Minibinder design against Rhizoctonia solani PHOSPHO2

The binder covered a surface of loops and helix edges on the pyridoxal phosphate phosphatase PHOSPHO2 from Rhizoctonia solani. One part was a proline-bearing ridge flanked by an arginine and a tryptophan, and the other was a patch of mixed acidic and basic loops. The 63-residue minibinder lay across both with two helices.

Target sequence: MTGTNSLLVVYDFDWSMVDQDTDRYVLEVLSPKLRRKLEDGEGKMEWTDLLAGVMHDLHNEGATRAQIEHALVTLPYHPAMIRAVKALKAANSPKTTFLCLSASNHVYIRTILAHNGLSDLFADIVTNKAEWHGDRLDLKRHIGPDDPPHNCNIGCSPNLCKGSELTSFLARCGETYDRIMYVGDGSNDLCPSIRLSENDVVLCRRDRALERRIKANPGRLKATVKYWEGAWEIEEYFKSLIRS

Starting binder: MSIYDELLELLEEQMKRIDRAKAWHRARYGKDGSSPEVNEAFDELLSVAMRLYNIVARLKDAE

Computed backbone of the complex, before any changes:
């Protein structure tokens, strides 16, 4: 492990950092009717635009900011994942930087992180825009319809290409990392995974879209793929990297 | 060890047992273990255990 002194860990948020889909969970708790509206619209319009409309509907039903924040802090997360990132962040060797790339939104992610004592975990969080206007949460795409498109050719949604954002982060941080590790579960995690090199690792959650896409695209990844199901596997792996 | 510490340990053990059961089911029944309904059932059981864990942890911190 003498060759791994600086580490970049890139996290997908939903079904990776936490054990839930944040967009669906908030509605499941606060308005099952609007949860169904979100489901009925899936695939018929851009997801962030759909959710933005649904969050306006939630406000019109009388949901308050406090109720939305309470739903977020009661969201299921696995204590082993929290221990894993805290242990690796605190280690002197390797020196670890964390990046979050997510199709959720800034308010959801920052609220959940703050509740778990993780406000300072990520060097950057690249996700959809979110802003409180009283009790109403306004959402906007990371890449709006009037912004230059990301031009991804492997099927990233218009609002965000995680692969392009990883490349942009590496360009602006001015540091090279001995290893990049990508933790993800979803279809949109393939693009950043393809950009990794032979010394890098993809920590792919089993039985979800990322695994299916990796197996459908043999030979596209240079990085080693390690499969996981439970957060204990991530905790064991991260702790095995720590040199005291 | 407080009663909250005992509960947190049991809930984490419950989460491990649910995860192992899901893995065992996948290994033994491959095609059946890949169904969306079975995967959702294991995820729901695990979600409840995690939510209970989080509640007990908050109760301990509030003490």
């Amino acid at each position: 492990m003498t060759g791994t002194n600086s580490l970049l860990v890139v996290y997908d948020f939903d079904w990776s950092m936490v054990d839930q889909d944040t967009d669906r969970y908030v509605l499941e708790v606060l308005s099952p009717k609007l949860r169904r509206k979100l489901e009925d619209g899936e695939g018929k319009m851009e997801w962030t635009d759909l959710l933005a409309g649904v969050m306006h509907d939630l406000h019109n039903e009388g949901a308050t900011r406090a109720q939305i924040e309470h739903a977020l802090v009661t969201l299921p997360y696995h204590p082993a994942m929290i221990r894993a990132v805290k242990a690796l962040k605190a280690a002197n060797s390797p020196k670890t930087t964390f990046l979050c790339l997510s199709a959720s939104n800034h308010v959801y992610i920052r609220t959940i992180l703050a509740h778990n004592g993780l406000s300072d975990l990520f060097a950057d969080i690249v996700t959809n825009k979110a802003e409180w206007h009283g009790d109403r949460l306004d959402l906007k795409r990371h890449i709006g319809p009037d912004d230059p498109p990301h031009n991804c050719n492997i099927g990233c949604s218009p609002n965000l290409c995680k692969g392009s954002e990883l490349t942009s982060f590496l360009a602006r941080c001015g540091e090279t990392y001995d290893r990049i590790m990508y933790v993800g579960d979803g279809s949109n995690d393939l693009c950043p995974s393809i950009r990794l090199s032979e010394n890098d690792v993809v920590l792919c959650r089993r039985d979800r879209a990322l695994e299916r896409r990796i197996k459908a695209n043999p030979g596209r990844l240079k990085a080693t793929v390690k499969y996981w199901e439970g957060a204990w596997e991530i905790e064991e792996y991260f702790k095995s990297l720590i040199r005291s | 060890m407080s009663i909250y510490d005992e509960l947190l340990e049991l809930l984490e053990e419950q989460m491990k047992r649910i995860d192992r059961a899901k893995a065992w089911h996948r290994a033994r029944y491959g095609k059946d273990g890949s169904s969306p309904e079975v995967n959702e059932a294991f995820d729901e059981l695990l979600s409840v255990a995690m939510r209970l864990y989080n509640i007990v942890a908050r109760l301990k911190d509030a003490e």

Every structure and outcome here reflects a computed picture of the interface, and none was measured in a laboratory.

Variant 1. E12Y replaced the binder's Glu12, on helix 1, which formed a salt bridge with target Arg83 and both hydrogen-bonded to and rested against target Trp232. Were the binder to take on this edit, the predicted result would be a large loss of binding. The variant could not be placed reliably on the target. Losing the charge opposite Arg83 was a plausible cause, as was the bulk of the ring.

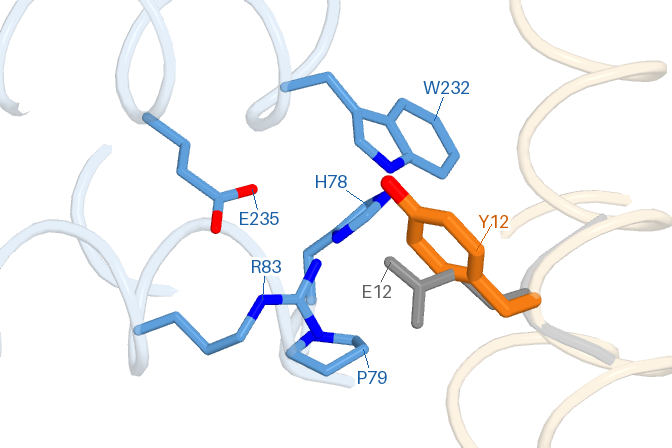
E12Y laid onto the earlier design's pose near target Arg83 and Trp232, with the old side chain gray, the new one orange and target residues blue. Dashes in these pictures mark polar contacts in a single prediction; only those that persist from model to model count as bonds in the text.

Variant 2. M50I and Y53H changed helix 2, where Met50 lay against target Asp19, Pro76, Tyr77 and His78, and Tyr53 against target Pro79. With both swapped in, the binder ended up with about the same predicted binding as the start, and the pair was not kept. Both new residues retained their partners, while binder Asn54 lost its contacts with target Leu75 and Tyr77. The edits could have been individually neutral or have cancelled out.

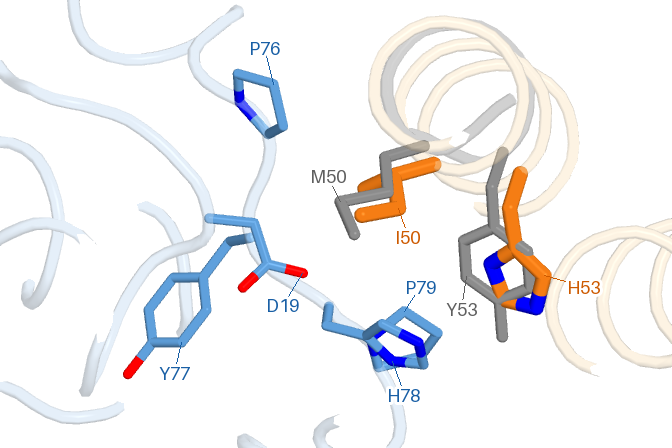
M50I and Y53H beside target Asp19 and Pro76 through Pro79.

Variant 3. R26K altered Arg26 on helix 1, which formed salt bridges with target Asp207 and Glu229 close to the like charge of target Arg206. The resulting binder was modelled as about as tight as the start, which stayed in place. Lys26 kept the bridges, although binder Lys22 no longer packed against Glu229. Either positive side chain appeared to serve.

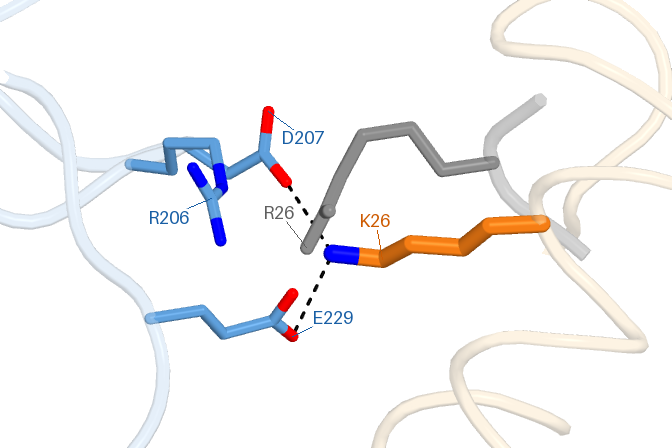
R26K among target Arg206, Asp207 and Glu229.

Variant 4. E12M again removed the glutamate that met target Arg83 and Trp232. Swapped into the starting design, it was predicted to impair binding severely. No dependable binding arrangement emerged. Since flexible methionine fared like tyrosine, the missing carboxylate seemed a better explanation than ring bulk.

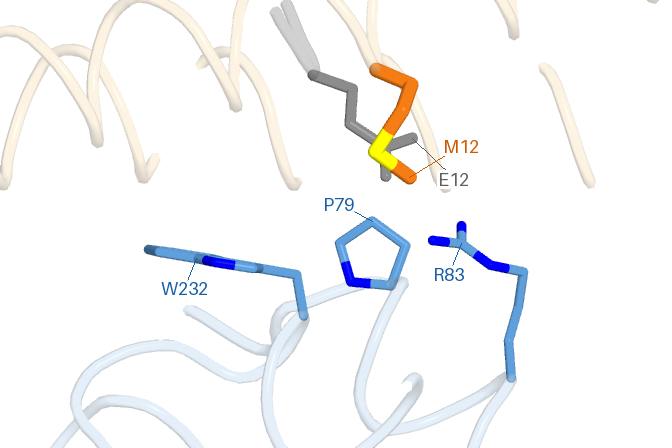
E12M with target Pro79, Arg83 and Trp232.

Variant 5. R26F replaced the arginine bridging target Asp207 and Glu229, and N54Y replaced a helix 2 asparagine hydrogen-bonded to target Tyr77 and the Leu75 backbone. The computed consequence was weakened binding relative to the start. The binder's position became uncertain. Each edit put a large ring in place of a polar contact, so either could have been responsible.

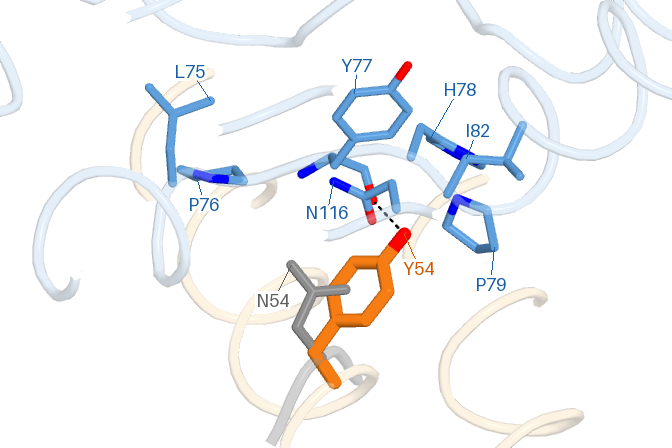
N54Y beside target Leu75 through Pro79.

Variant 6. E12Y, at the glutamate paired with target Arg83, was combined with S47W, at a helix 2 serine that only grazed target Gln20 and Pro76. Were the starting binder to adopt both, a large loss of binding would be expected. The model found no convincing placement. E12Y alone had done similar damage, and the tryptophan evidently failed to compensate.

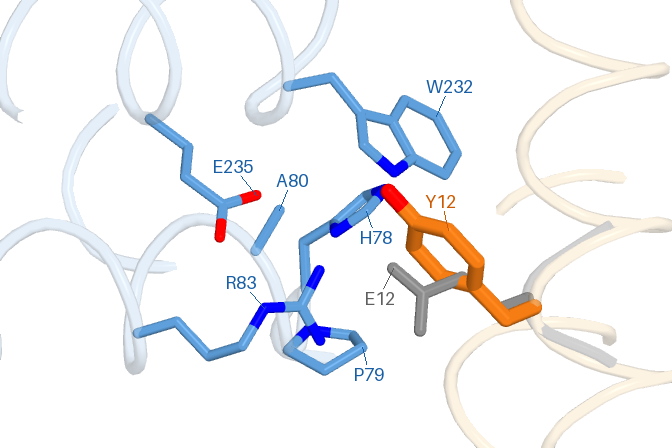
E12Y laid onto the earlier design's pose, near target Pro79, Arg83 and Trp232.

Variant 7. K22T changed Lys22 on helix 1, which lay along target Glu229 and formed a salt bridge with it. With threonine swapped in, the design ended up a weaker predicted binder than the start. Its docking was too uncertain to assign contacts. A short, neutral side chain probably could not replace lysine's reach and charge.

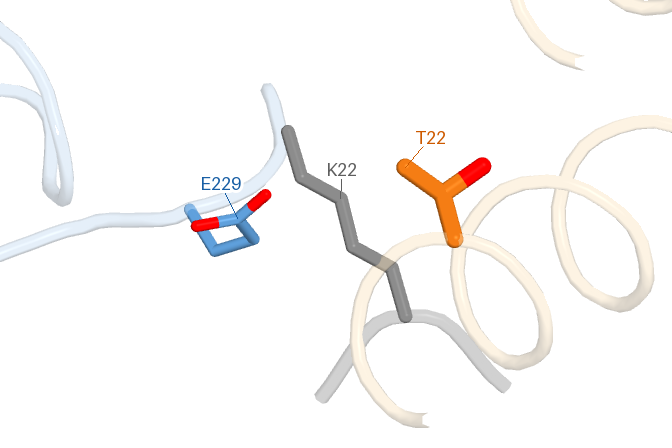
K22T opposite target Glu229.

Variant 8. Y53F removed the hydroxyl from the binder ring resting on target Pro79. The resulting binder was computed to be about as tight as the start and was not carried forward. Phe53 still rested on the proline, suggesting that the hydroxyl contributed little.

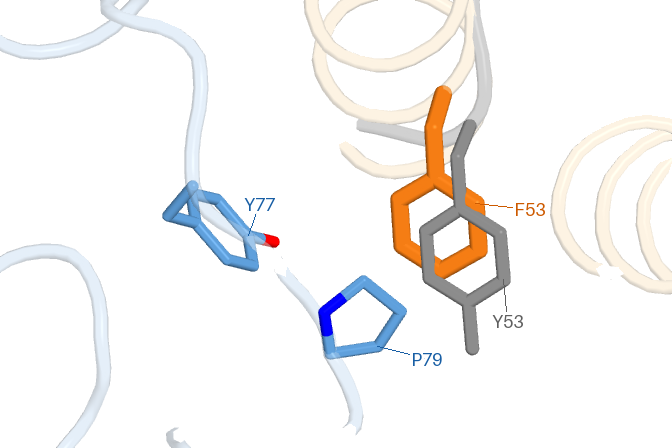
Y53F with target Tyr77 and Pro79.

Variant 9. M50I, now alone, changed the methionine seated against target Asp19, Pro76, Tyr77 and His78. Introduced into the starting design, it boosted predicted binding and gave the best design so far. Ile50 kept the same neighbours, although binder Asn54 lost its hydrogen bonds. The stiffer, branched side chain may have fitted the ridge with less loss of freedom. By comparison, Y53H had probably offset this gain in variant 2.

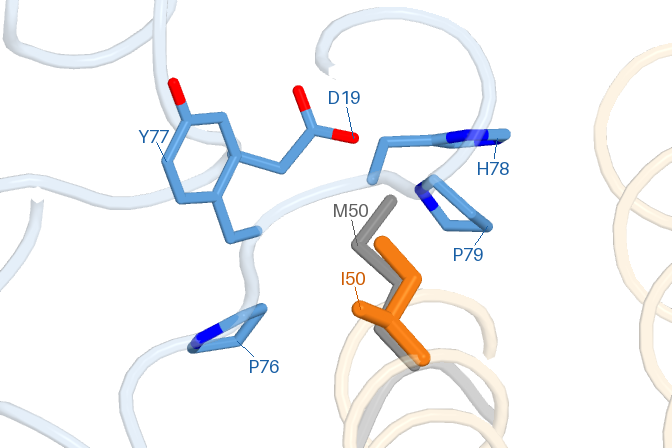
M50I against target Asp19 and Pro76 through Pro79.

Variant 10. R26I removed the arginine bridging target Asp207 and Glu229, while N39R changed a helix 2 asparagine that only brushed Asp207. The predicted consequence was weakened binding compared with the M50I design. Both new residues touched Asp207, and Arg39 formed a salt bridge with it. That bridge may not have made up for those lost at position 26, though neither edit was tried alone.

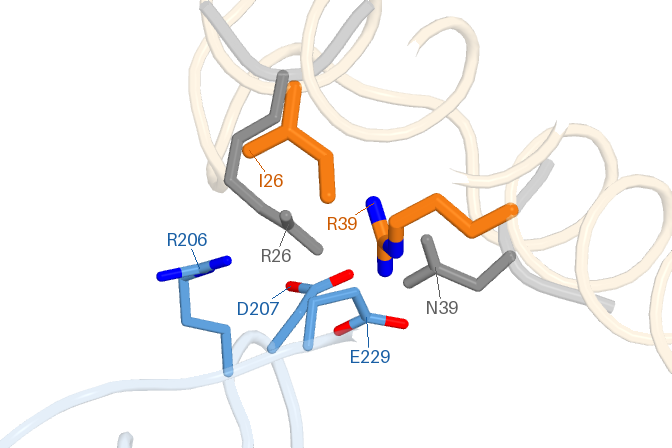
R26I and N39R near target Arg206, Asp207 and Glu229.

Variant 11. L8M changed a helix 1 leucine that had no consistent contact with the target. When the binder took on this edit, the modelled result was improved binding, and L8M joined M50I in the best design so far. Met8 made no lasting contact either, so the contacts did not explain the gain.

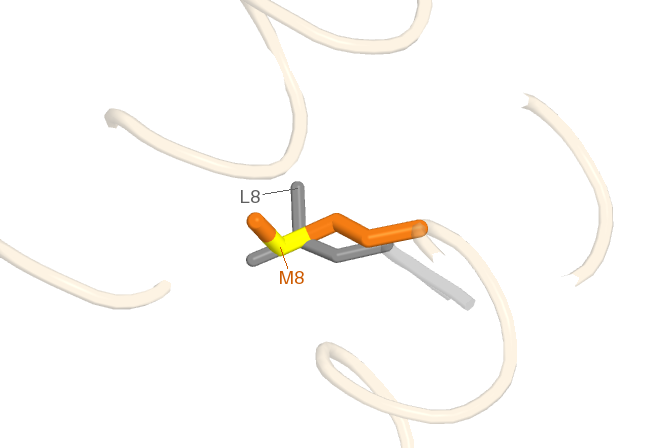
L8M, with no target residue close enough to be drawn.

Variant 12. R51I and Y53W changed helix 2 residues that leaned on target Pro76 and Pro79, respectively. With these swapped in, the binder was predicted to bind much like the best design so far, and neither was kept. Both proline contacts persisted. Binder Ser47 gained contact with Pro76 and a hydrogen bond to the backbone of target Asp19, while binder Lys22 gave up its bridge to target Glu229 and touched Asp207 instead. These shifts may have balanced.

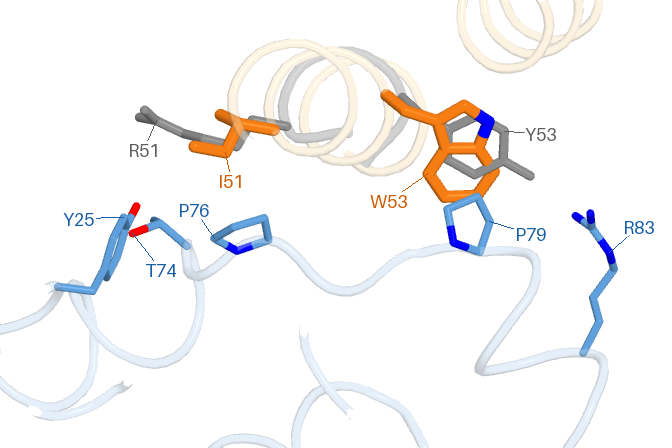
R51I and Y53W with target Tyr25, Thr74, Pro76, Pro79 and Arg83.

Variant 13. R26D reversed the charge facing target Asp207 and Glu229, and R51L replaced the arginine lying on target Pro76. Placed in the best design so far, the pair sharply impaired computed binding. No trustworthy complex was obtained. Repulsion between Asp26 and the target's acids was the likelier cause, since position 51 had accepted isoleucine, but the edits were not separated.

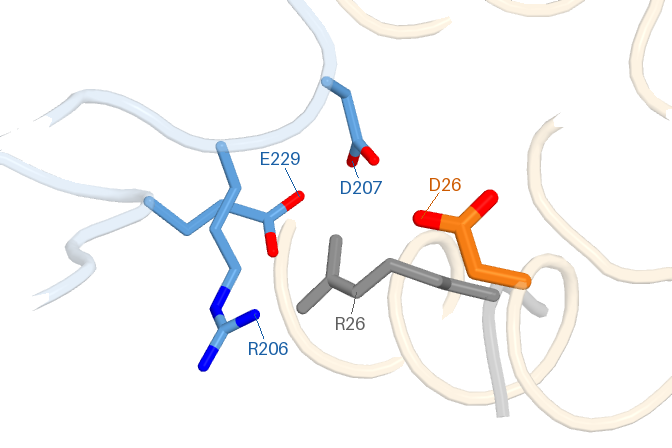
R26D facing target Arg206, Asp207 and Glu229.

Variant 14. D19Y changed the binder's own Asp19, on helix 1, which touched target Glu229 and hydrogen-bonded to Trp232, while K22H changed the lysine paired with Glu229. The expected consequence was greatly weakened binding against the best design so far. The binder shifted, and Tyr19 met target Trp15, Arg205, Glu229 and Trp232, hydrogen-bonding to Arg205 and the Glu229 backbone. Binder Arg20 gained a bridge to Glu229, but His22 held no stable contact and Arg26 lost its bridges. The new contacts apparently could not replace the original charge network.

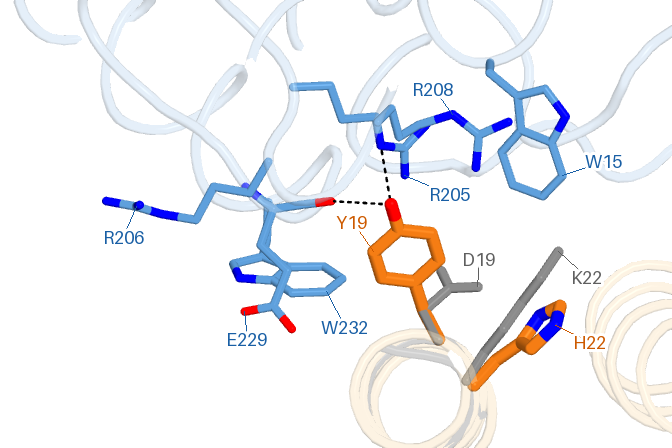
D19Y and K22H, with the old binder laid onto the new pose, near target Trp15, Arg205, Glu229 and Trp232.

Variant 15. D19G removed the same binder aspartate from beside target Glu229 and Trp232. Were the best design so far to take it on, essentially no change in binding would be predicted, and it was not adopted. Gly19 scarcely reached either residue. Binder Lys22 was no longer near the like charge of target Arg208, while binder Glu12 came near that of target Glu235. The aspartate side chain seemed dispensable.

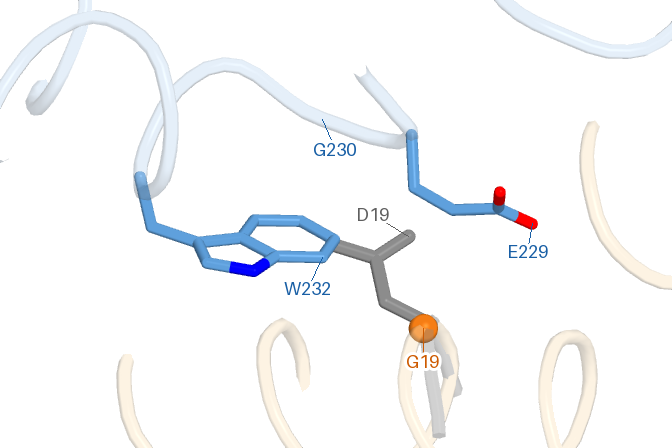
D19G beside target Glu229, Gly230 and Trp232.

Variant 16. E12Q neutralized the glutamate that bridged to target Arg83 and touched Pro79, and Y53M replaced the ring on that proline. With both swapped in, the binder ended up far weaker in prediction than the best design so far. It docked differently, with Gln12 hydrogen-bonded to target Asp19 and Met53 against target Pro76. This fitted a need for negative charge at position 12, although Y53M may have contributed.

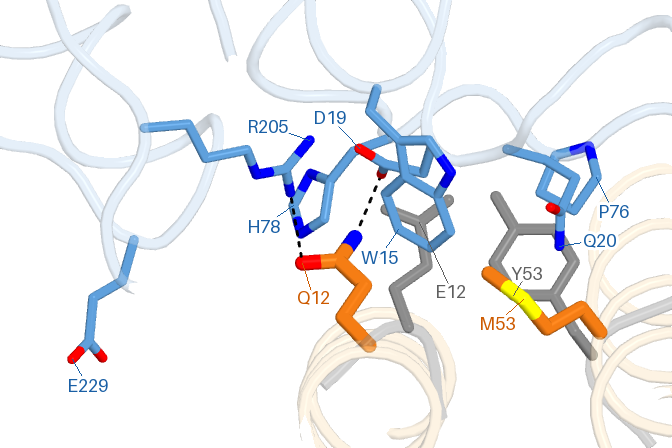
E12Q and Y53M, with the old binder laid onto the new pose, near target Asp19, Pro76 and His78.

Variant 17. R17K changed a helix 1 arginine with no regular target partner, and N54Q lengthened an asparagine that by now only skimmed target Leu75 and Tyr77. The resulting binder was predicted to be far tighter than the best design so far, and both edits were kept. Gln54 hydrogen-bonded to the Leu75 backbone, Lys17 still had no regular partner, and binder Lys22 gained contact with target Asp207. Glutamine's extra reach plausibly restored a bond lost with M50I, but its effect was not isolated from that of R17K.

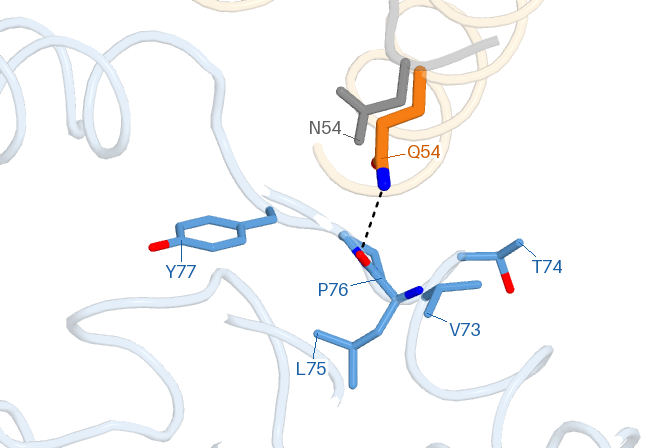
N54Q alongside target Val73 through Tyr77.

Variant 17 was the best design overall, carrying L8M, R17K, M50I and N54Q. Its interface was modelled with confidence, and its predicted binding was far better than that of the start.

Final binder: MSIYDELMELLEEQMKKIDRAKAWHRARYGKDGSSPEVNEAFDELLSVAIRLYQIVARLKDAE

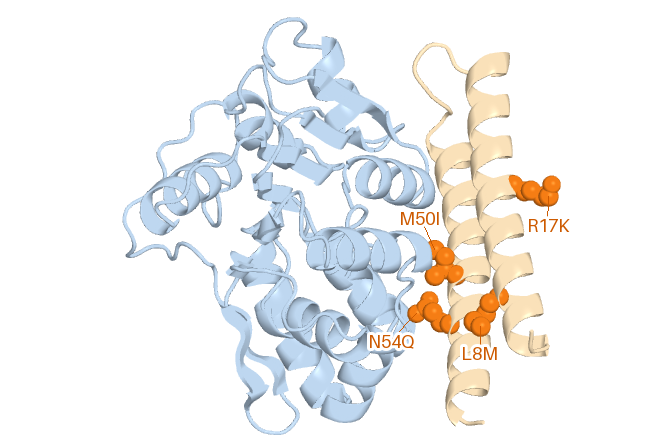
The whole final complex, with the target pale blue, the binder pale orange and the side chains that differ from the start as orange spheres.

On helix 1, the predictions favored matched charges: glutamate at binder position 12 opposite target Arg83, lysine at 22 opposite target Glu229, and arginine or lysine at 26 reaching target Asp207 and Glu229. Every variant that removed one of these charges had weaker predicted binding. Binder Met15 on target His78 and Pro79, Lys16 on target Trp232, and the helix 2 bridge from Asp43 to target Arg208 also persisted, but were never edited. Methionine at position 8 was favored for no visible reason.

On helix 2, the predictions favored isoleucine at position 50 against the target's Pro76 to His78 stretch, and glutamine at 54, introduced together with Lys17, reaching the target's Leu75 backbone. Position 53 accepted tyrosine, phenylalanine or tryptophan over target Pro79, whereas histidine appeared less suitable, and positions 19 and 51 tolerated glycine and isoleucine, respectively. Above all, the predictions argued against neutralizing position 12, placing an acid at 26, or trading the salt bridges of helix 1 for extra nonpolar contact.